# Designing a nanobody against a DUF3788 protein

The target is a DUF3788 domain-containing protein from Bacillota.

Target sequence: MYERMLDKKTEPLFDEMISYCGDAGKLWLELDGYLKDELKMKGCIRFPYGNKYGWSMKYSLKSKHICDVFAENGAFMALIRISNDAINSIYNGLSDYAKAVWNNKYPCGSGGWLNYRVTCKEQLQDLMKIIETKANY

Starting nanobody, numbered sequentially rather than by an antibody scheme: EVQLVESGGGLVQPGGSLTLSCAASGFKFSSSFMAWYRQAPGKKRELVAFILFNGNTDYMDSVKGRFTISRDNAKNSVYLQMNSLRAEDTAVYYCAAINNPTLEWSWGQGTLVTVSS

The predicted pose of the binder on its target:
Amino acid sequence: MYERMLDKKTEPLFDEMISYCGDAGKLWLELDGYLKDELKMKGCIRFPYGNKYGWSMKYSLKSKHICDVFAENGAFMALIRISNDAINSIYNGLSDYAKAVWNNKYPCGSGGWLNYRVTCKEQLQDLMKIIETKANY
Amino acid sequence: EVQLVESGGGLVQPGGSLTLSCAASGFKFSSSFMAWYRQAPGKKRELVAFILFNGNTDYMDSVKGRFTISRDNAKNSVYLQMNSLRAEDTAVYYCAAINNPTLEWSWGQGTLVTVSS
Repeated sequence: MYERMLDKKTEPLFDEMISYCGDAGKLWLELDGYLKDELKMKGCIRFPYGNKYGWSMKYSLKSKHICDVFAENGAFMALIRISNDAINSIYNGLSDYAKAVWNNKYPCGSGGWLNYRVTCKEQLQDLMKIIETKANY
Repeated sequence: EVQLVESGGGLVQPGGSLTLSCAASGFKFSSSFMAWYRQAPGKKRELVAFILFNGNTDYMDSVKGRFTISRDNAKNSVYLQMNSLRAEDTAVYYCAAINNPTLEWSWGQGTLVTVSS
């Protein structure tokens, strides 16, 4: 469950990544539209961190790297580095799920790396807030 | 230049049917995601249905069993057959695509569907 697309020799189309996610695919479409249309981000498909992570959509705002979103069987996962200060500004409004993801972060400097899996709309809404907070910070 | 041109909107009574069409140009249609979105007055635009390059489809729950999305790659067109229409289906309907290779969203101008007695 949650298998990733790990064949570096076979670059997927975004359609294929969406299909791979099953029911979570429509949640990724909502996220992609929000990030590109409302937050003015650009996306590109890449294989950034080897066979441990697989194929992702990289989202960037101008020259700033925001996150990579990885296709998983039945879900998708956003990999995001974000500061303590940025998360603290929204923490009290996050769901218990999003708080748990933050509390289990891989620490790095004055923040950390989140592995934020999405399988439902509530999880997506918190992810959108986290990403927007990083984009504005 | 990417262009998406919708047609087929109009006034229809509850329980009625409409077919929306979207003609696409300026990108590789046969390998691209196509979708219909809608925006009701005072609401955010929401996904209604999508169709992948391979013909696989999905729908928002409230339209499943009533709406059918399809594509014709020879005509670079996507369609939305809307049956058993309800007042809550009243909205501006937008054709949308994610353009290859830029991965940018493109939107049509919208076509108004009004479901009213």

All structures and outcomes here come from computational predictions of the binding interface, not from measurements.

## The CDR3 and CDR2 loops

Candidate 1. In the binder's CDR3, T102 grazes target G43, while L103 rests against target C44, I45 and M57 and forms a backbone hydrogen bond with K36. What does T102L/L103N do?

Result: A large predicted loss, so the starting design remains the parent. No reliable binding arrangement emerges. Polar asparagine probably suits the hydrophobic patch poorly, though T102L may share the blame.

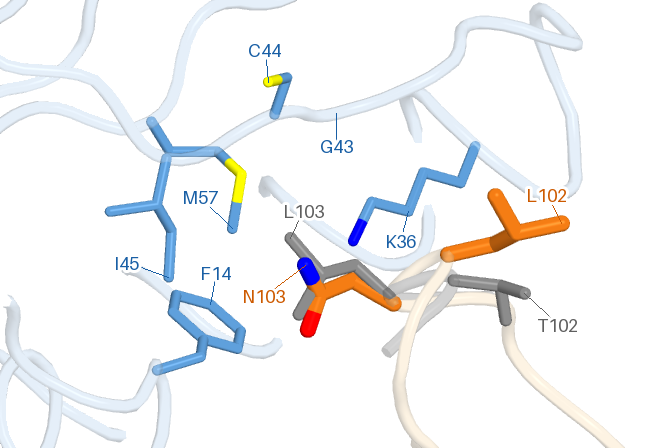
T102L/L103N near target G43, C44, I45 and M57, with old side chains gray, new ones orange and target residues blue. The close-ups each come from a single predicted structure, whose polar contacts are dashed; the description keeps to bonds found in a majority of the models.

Candidate 2. Binder F53, in CDR2, lies against target L13 and D15, with a backbone hydrogen bond to D15. How does F53H fare?

Result: It comes out ahead in the prediction and becomes the parent. Histidine keeps those contacts, adds a hydrogen bond to target D15 and reaches E16, while binder F33 now meets target D15. A polar ring plausibly suits this acidic spot better than phenylalanine.

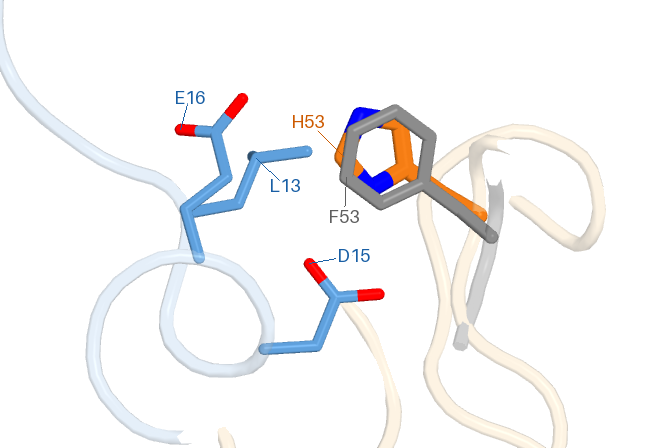
F53H beside target L13, D15 and E16.

Candidate 3. Binder H53 touches target L13, D15 and E16, and binder I98 touches target F14. What follows from H53T/I98F?

Result: The prediction is essentially unchanged, and the parent stays. In a shifted pose, T53 keeps the hydrogen bonding to target D15 but loses L13 and E16, while F98 still meets target F14. New packing by binder F33 and L47 may offset the losses.

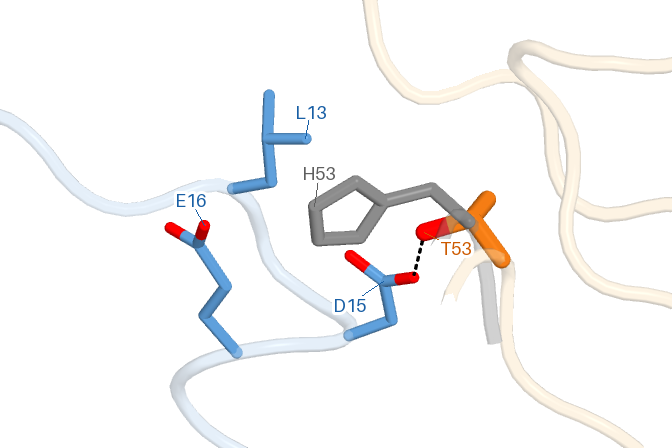
H53T beside target L13, D15 and E16.

## CDR1 and its neighboring loops

Candidate 4. Binder F33, in CDR1, spans target D15 and L29. What is the effect of F33I?

Result: A tie in silico, so the mutation is not kept. Isoleucine reaches the same residues, suggesting that the ring is dispensable. Binder L47, F50 and W105 gain packing, while H53 loses some.

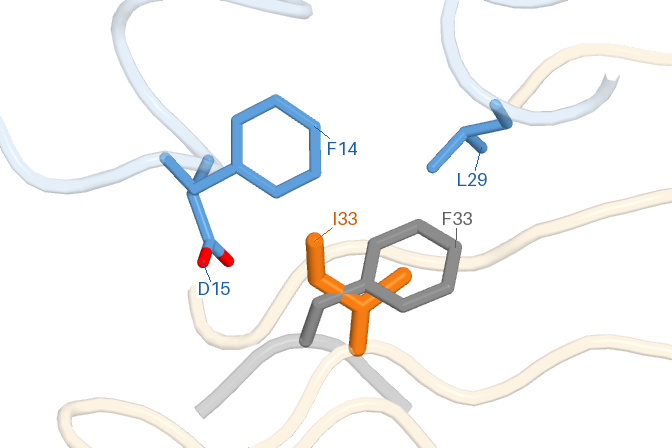
F33I among target F14, D15 and L29.

Candidate 5. Binder Y59 only brushes target K26. How does Y59E compare with the parent?

Result: The calculation has no real preference, and the parent is retained. Glutamate also makes only marginal contact with target K26. Opposite charges presumably offer little unless they are placed to pair.

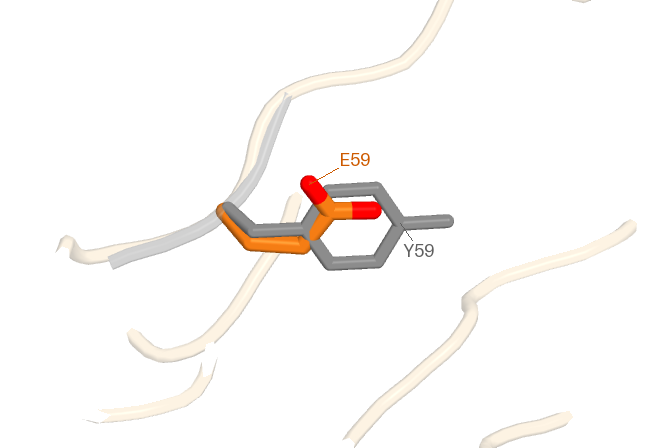
Y59E, with no target residue near enough to be drawn.

Candidate 6. Binder L52 sits against target D15, and binder L103 against target C44, I45 and M57. What happens with L52N/L103I?

Result: The pair is strongly disfavored by the calculation and is dropped. N52 keeps its contact and adds a hydrogen bond to target S19, while I103 trades target C44 for F14. These contacts do not explain so large a loss, although burying a polar group at 52 or branching nearer the backbone at 103 could be costly.

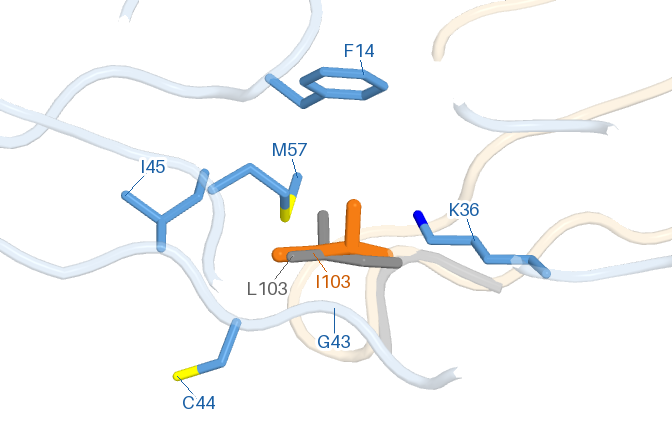
L103I with target F14, C44, I45 and M57.

Candidate 7. Binder F33 contacts target D15 and L29. Binder W105 lies across target L29, G33 and K36 and hydrogen-bonds to D32. Where does F33W/W105Y land?

Result: Far behind the parent in the prediction. W33 keeps the same partners, and Y105 still bonds to target D32 but no longer reaches L29. Binder H53 loses some packing and its backbone hydrogen bond to target D15. Extra bulk at 33 may displace CDR2, or the smaller ring at 105 may cover too little.

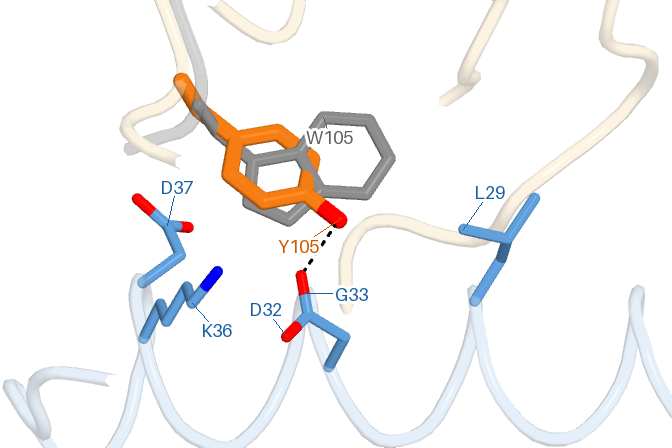
W105Y against target L29, D32, G33 and K36.

Candidate 8. Binder F33 still touches target D15 and L29, and H53 touches target L13, D15 and E16. What does F33I/H53R bring?

Result: A predicted gain, and both mutations are carried forward. R53 forms a salt bridge with target D15 and keeps the backbone hydrogen bond. I33 touches only target D15 in this model, while binder L47 and F50 gain packing. Since F33I alone is neutral, arginine probably drives the gain, perhaps helped by the smaller residue at 33.

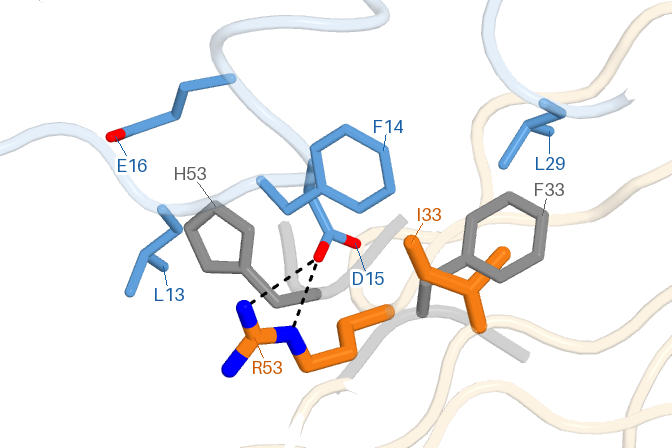
F33I/H53R with target L13, D15, E16 and L29.

## Around target F14, D15 and K26

Candidate 9. Binder I98 leans on target F14, and binder P101 has no consistent partner. How does I98F/P101R perform?

Result: It outperforms the parent in silico and replaces it. F98 stays on target F14, and R101 finds no lasting contact. Binder N100 gains packing on target L13 and a hydrogen bond to the F14 backbone, and binder L52 reaches target S19. CDR3 may be better seated, but neither mutation is tested alone, and I98F brings no gain when paired with H53T.

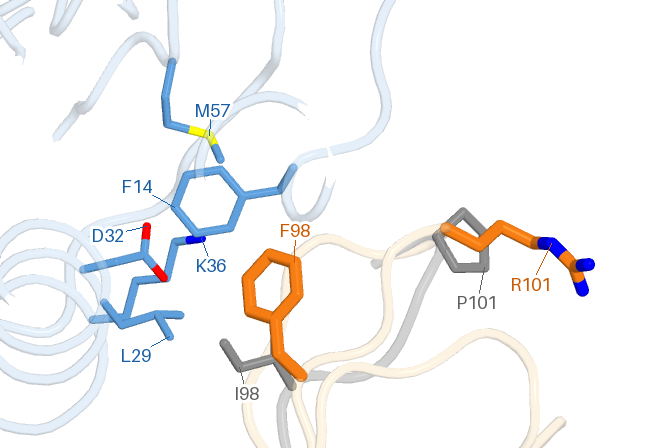
I98F/P101R with target F14, L29 and M57.

Candidate 10. Binder D58 forms a salt bridge with target K26, close to the like-charged D23. Binder N100 touches target L13 and hydrogen-bonds to the backbone of F14 and D15. What comes of D58E/N100I?

Result: It underperforms badly in silico and is discarded. The pose moves, neither new residue holds a contact, and binder R53 loses its packing and backbone hydrogen bond with target D15. Isoleucine's side chain cannot hydrogen-bond, and glutamate may be too long for the salt bridge, so either could be responsible.

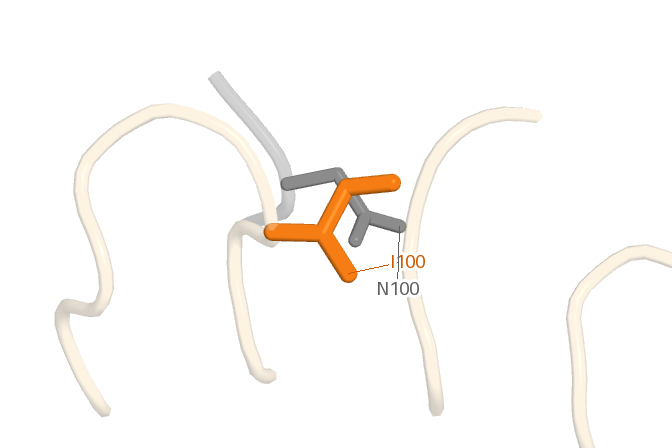
N100I, with the old binder overlaid on the new pose and no target residue near enough to be drawn.

Candidate 11. In the current parent, R53 has salt bridges to target D15 and E16, along with its packing and backbone hydrogen bond. What does R53K change?

Result: The two designs finish level in the prediction, and arginine stays. Lysine keeps the packing on target L13 and D15 and the backbone bond, but shows no salt bridge. The bridges therefore seem nonessential.

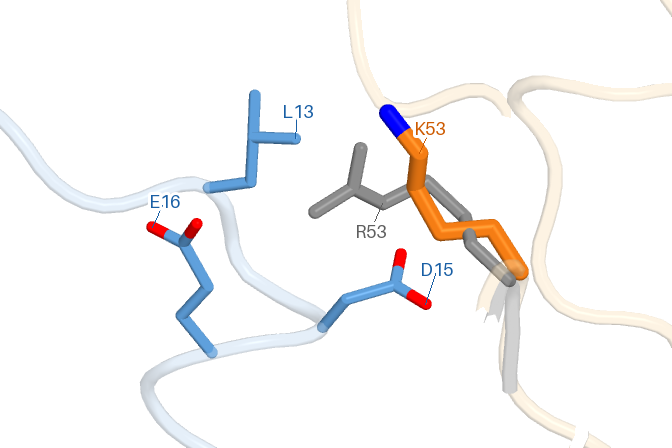
R53K beside target L13, D15 and E16.

Candidate 12. Binder R53 engages target L13, D15 and E16, while binder N56 skims target S19. How does R53V/N56Q compare?

Result: Neither a predicted gain nor a loss, so the parent stands. V53 retains only the packing and backbone bond with target D15, and Q56 hydrogen-bonds to target S19. That new bond may compensate, or charge at 53 may matter little in this parent.

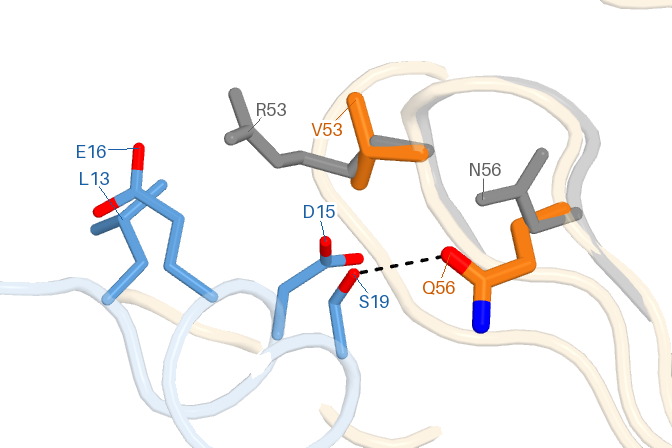
R53V/N56Q near target D15, E16 and S19.

Candidate 13. Binder F50 nestles among target I18, K26 and L29, and binder D58 pairs with that same lysine. What is predicted for F50S/D58R?

Result: The calculation heavily disfavors it, leaving the parent in place. No dependable pose is found. Serine likely leaves a hydrophobic surface uncovered and arginine may repel target K26, but the two effects cannot be separated.

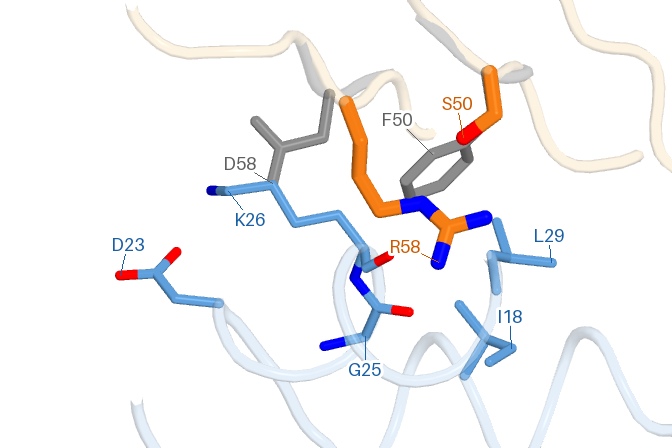
F50S/D58R overlaid on the parent's pose, near target I18, D23, K26 and L29.

Candidate 14. Binder L52 touches target D15 and S19, next to binder R53 with its salt bridges and backbone bond. How does L52F/R53Q turn out?

Result: It comes out behind in the prediction and is set aside. F52 additionally reaches target I18. Q53 hydrogen-bonds to target D15 but lacks arginine's packing, salt bridges and backbone bond. Because lysine and valine keep that backbone bond and are tolerated, its loss is a plausible cause, perhaps through crowding by F52.

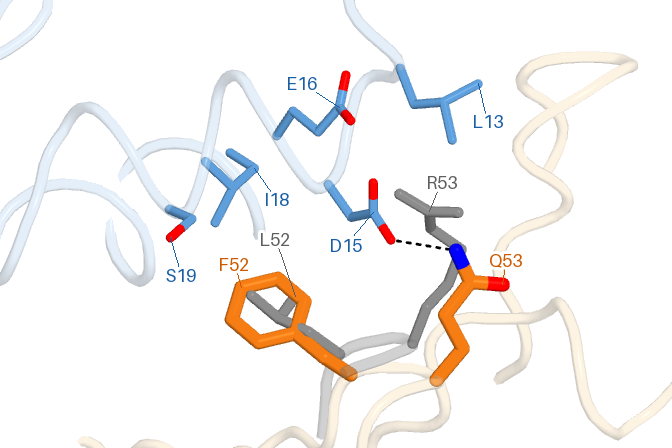
L52F/R53Q near target D15, I18 and S19.

## The target helix and strand facing CDR3

Candidate 15. Binder F98 contacts target F14, and binder W105 covers target L29, G33 and K36 while bonding to D32. What does F98D/W105T do?

Result: A predicted loss, so neither mutation is kept. D98 leaves target F14 and sits near the negative D32, while T105 scarcely reaches target D32 and K36. Lost aromatic packing and charge repulsion may both contribute.

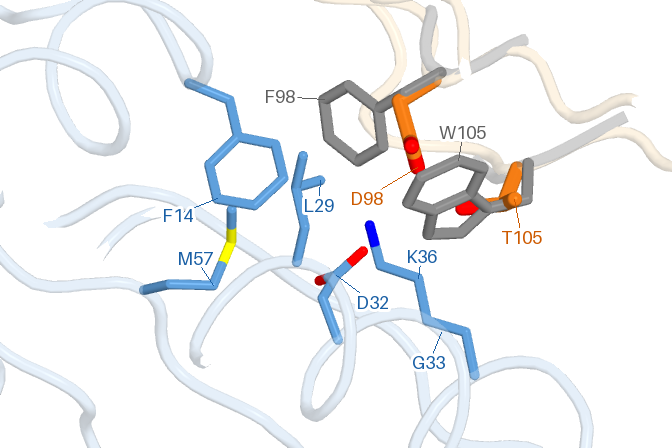
F98D/W105T with target F14, L29, D32 and K36.

Candidate 16. Binder W105 lies along the target helix from L29 to K36. What about W105E on its own?

Result: The mutation underperforms in silico, and tryptophan remains. Glutamate keeps only the packing on target K36 and lies near the like-charged D37. Binder F98 and N100 also lose contacts with target F14. This partly acidic surface appears to prefer a broad, uncharged ring.

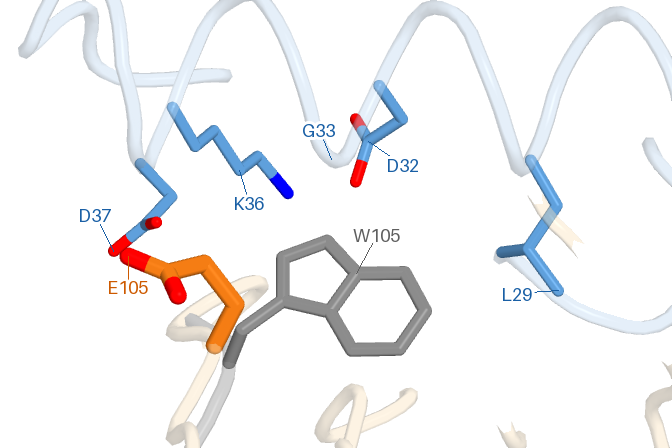
W105E against target L29, D32, K36 and D37.

Candidate 17. In this parent, I33 touches target D15 and L29, and L103 covers target C44, I45 and M57. How does I33W/L103V fare?

Result: It falls far behind in the prediction and is not adopted. W33 gains target F14, V103 loses target C44, and binder R53 loses its packing and backbone bond with target D15. That bond disappears in both candidates carrying W33, which suggests crowding. Both isoleucine and valine at 103 also miss target C44, so either mutation could be at fault.

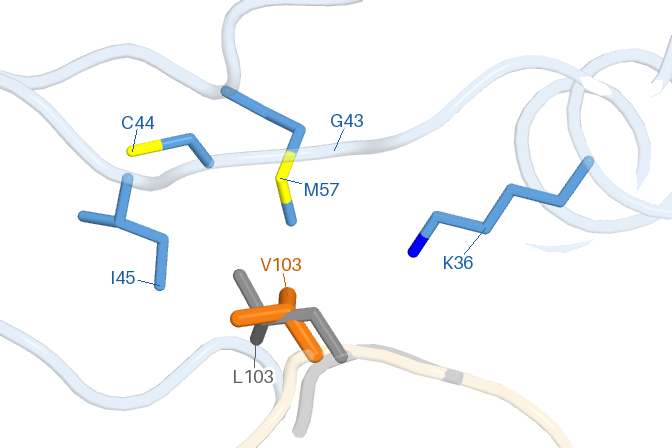
L103V with target K36, C44, I45 and M57.

## The whole interface

The best design is candidate 9, which carries F33I/F53R/I98F/P101R relative to the start. It comes out far ahead of the starting nanobody in the prediction, with a confidently modelled interface.

Final sequence: EVQLVESGGGLVQPGGSLTLSCAASGFKFSSSIMAWYRQAPGKKRELVAFILRNGNTDYMDSVKGRFTISRDNAKNSVYLQMNSLRAEDTAVYYCAAFNNRTLEWSWGQGTLVTVSS

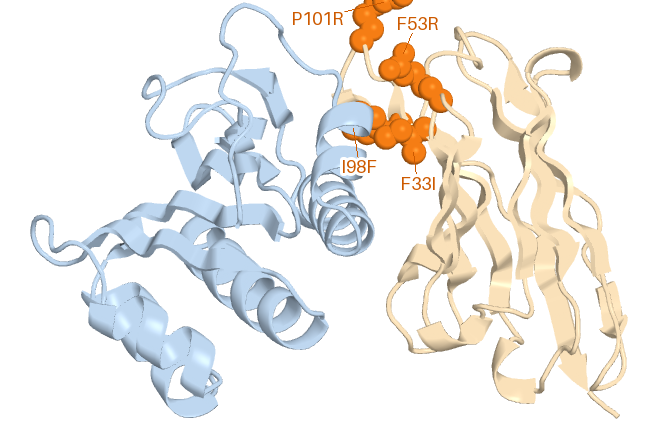
The final complex, with the target pale blue, the binder pale orange and side chains that differ from the start as orange spheres.

The predictions favor a binder that covers the target's hydrophobic patches with well-fitted side chains: phenylalanine at 50 against target I18, K26 and L29, leucine at 103 against target C44, I45 and M57, and tryptophan at 105 along the helix. Phenylalanine or isoleucine serves at both 33 and 98. Of the preferences at 50, 103 and 105, only the last is supported by a single mutation.

Around this packing, the favored designs keep precisely placed polar contacts: binder D58 with target K26, the backbone bond between binder 53 and target D15, and, in the best design, binder N100 with the target backbone at F14 and D15. Arginine suits position 53, although lysine does about as well.

The calculation disfavors glutamate at 105, as well as combinations that put small or polar residues on the hydrophobic patches, isoleucine or valine at 103, tryptophan at 33 or a positive charge at 58. Extra contacts elsewhere do not rescue any candidate that loses the backbone bond to target D15.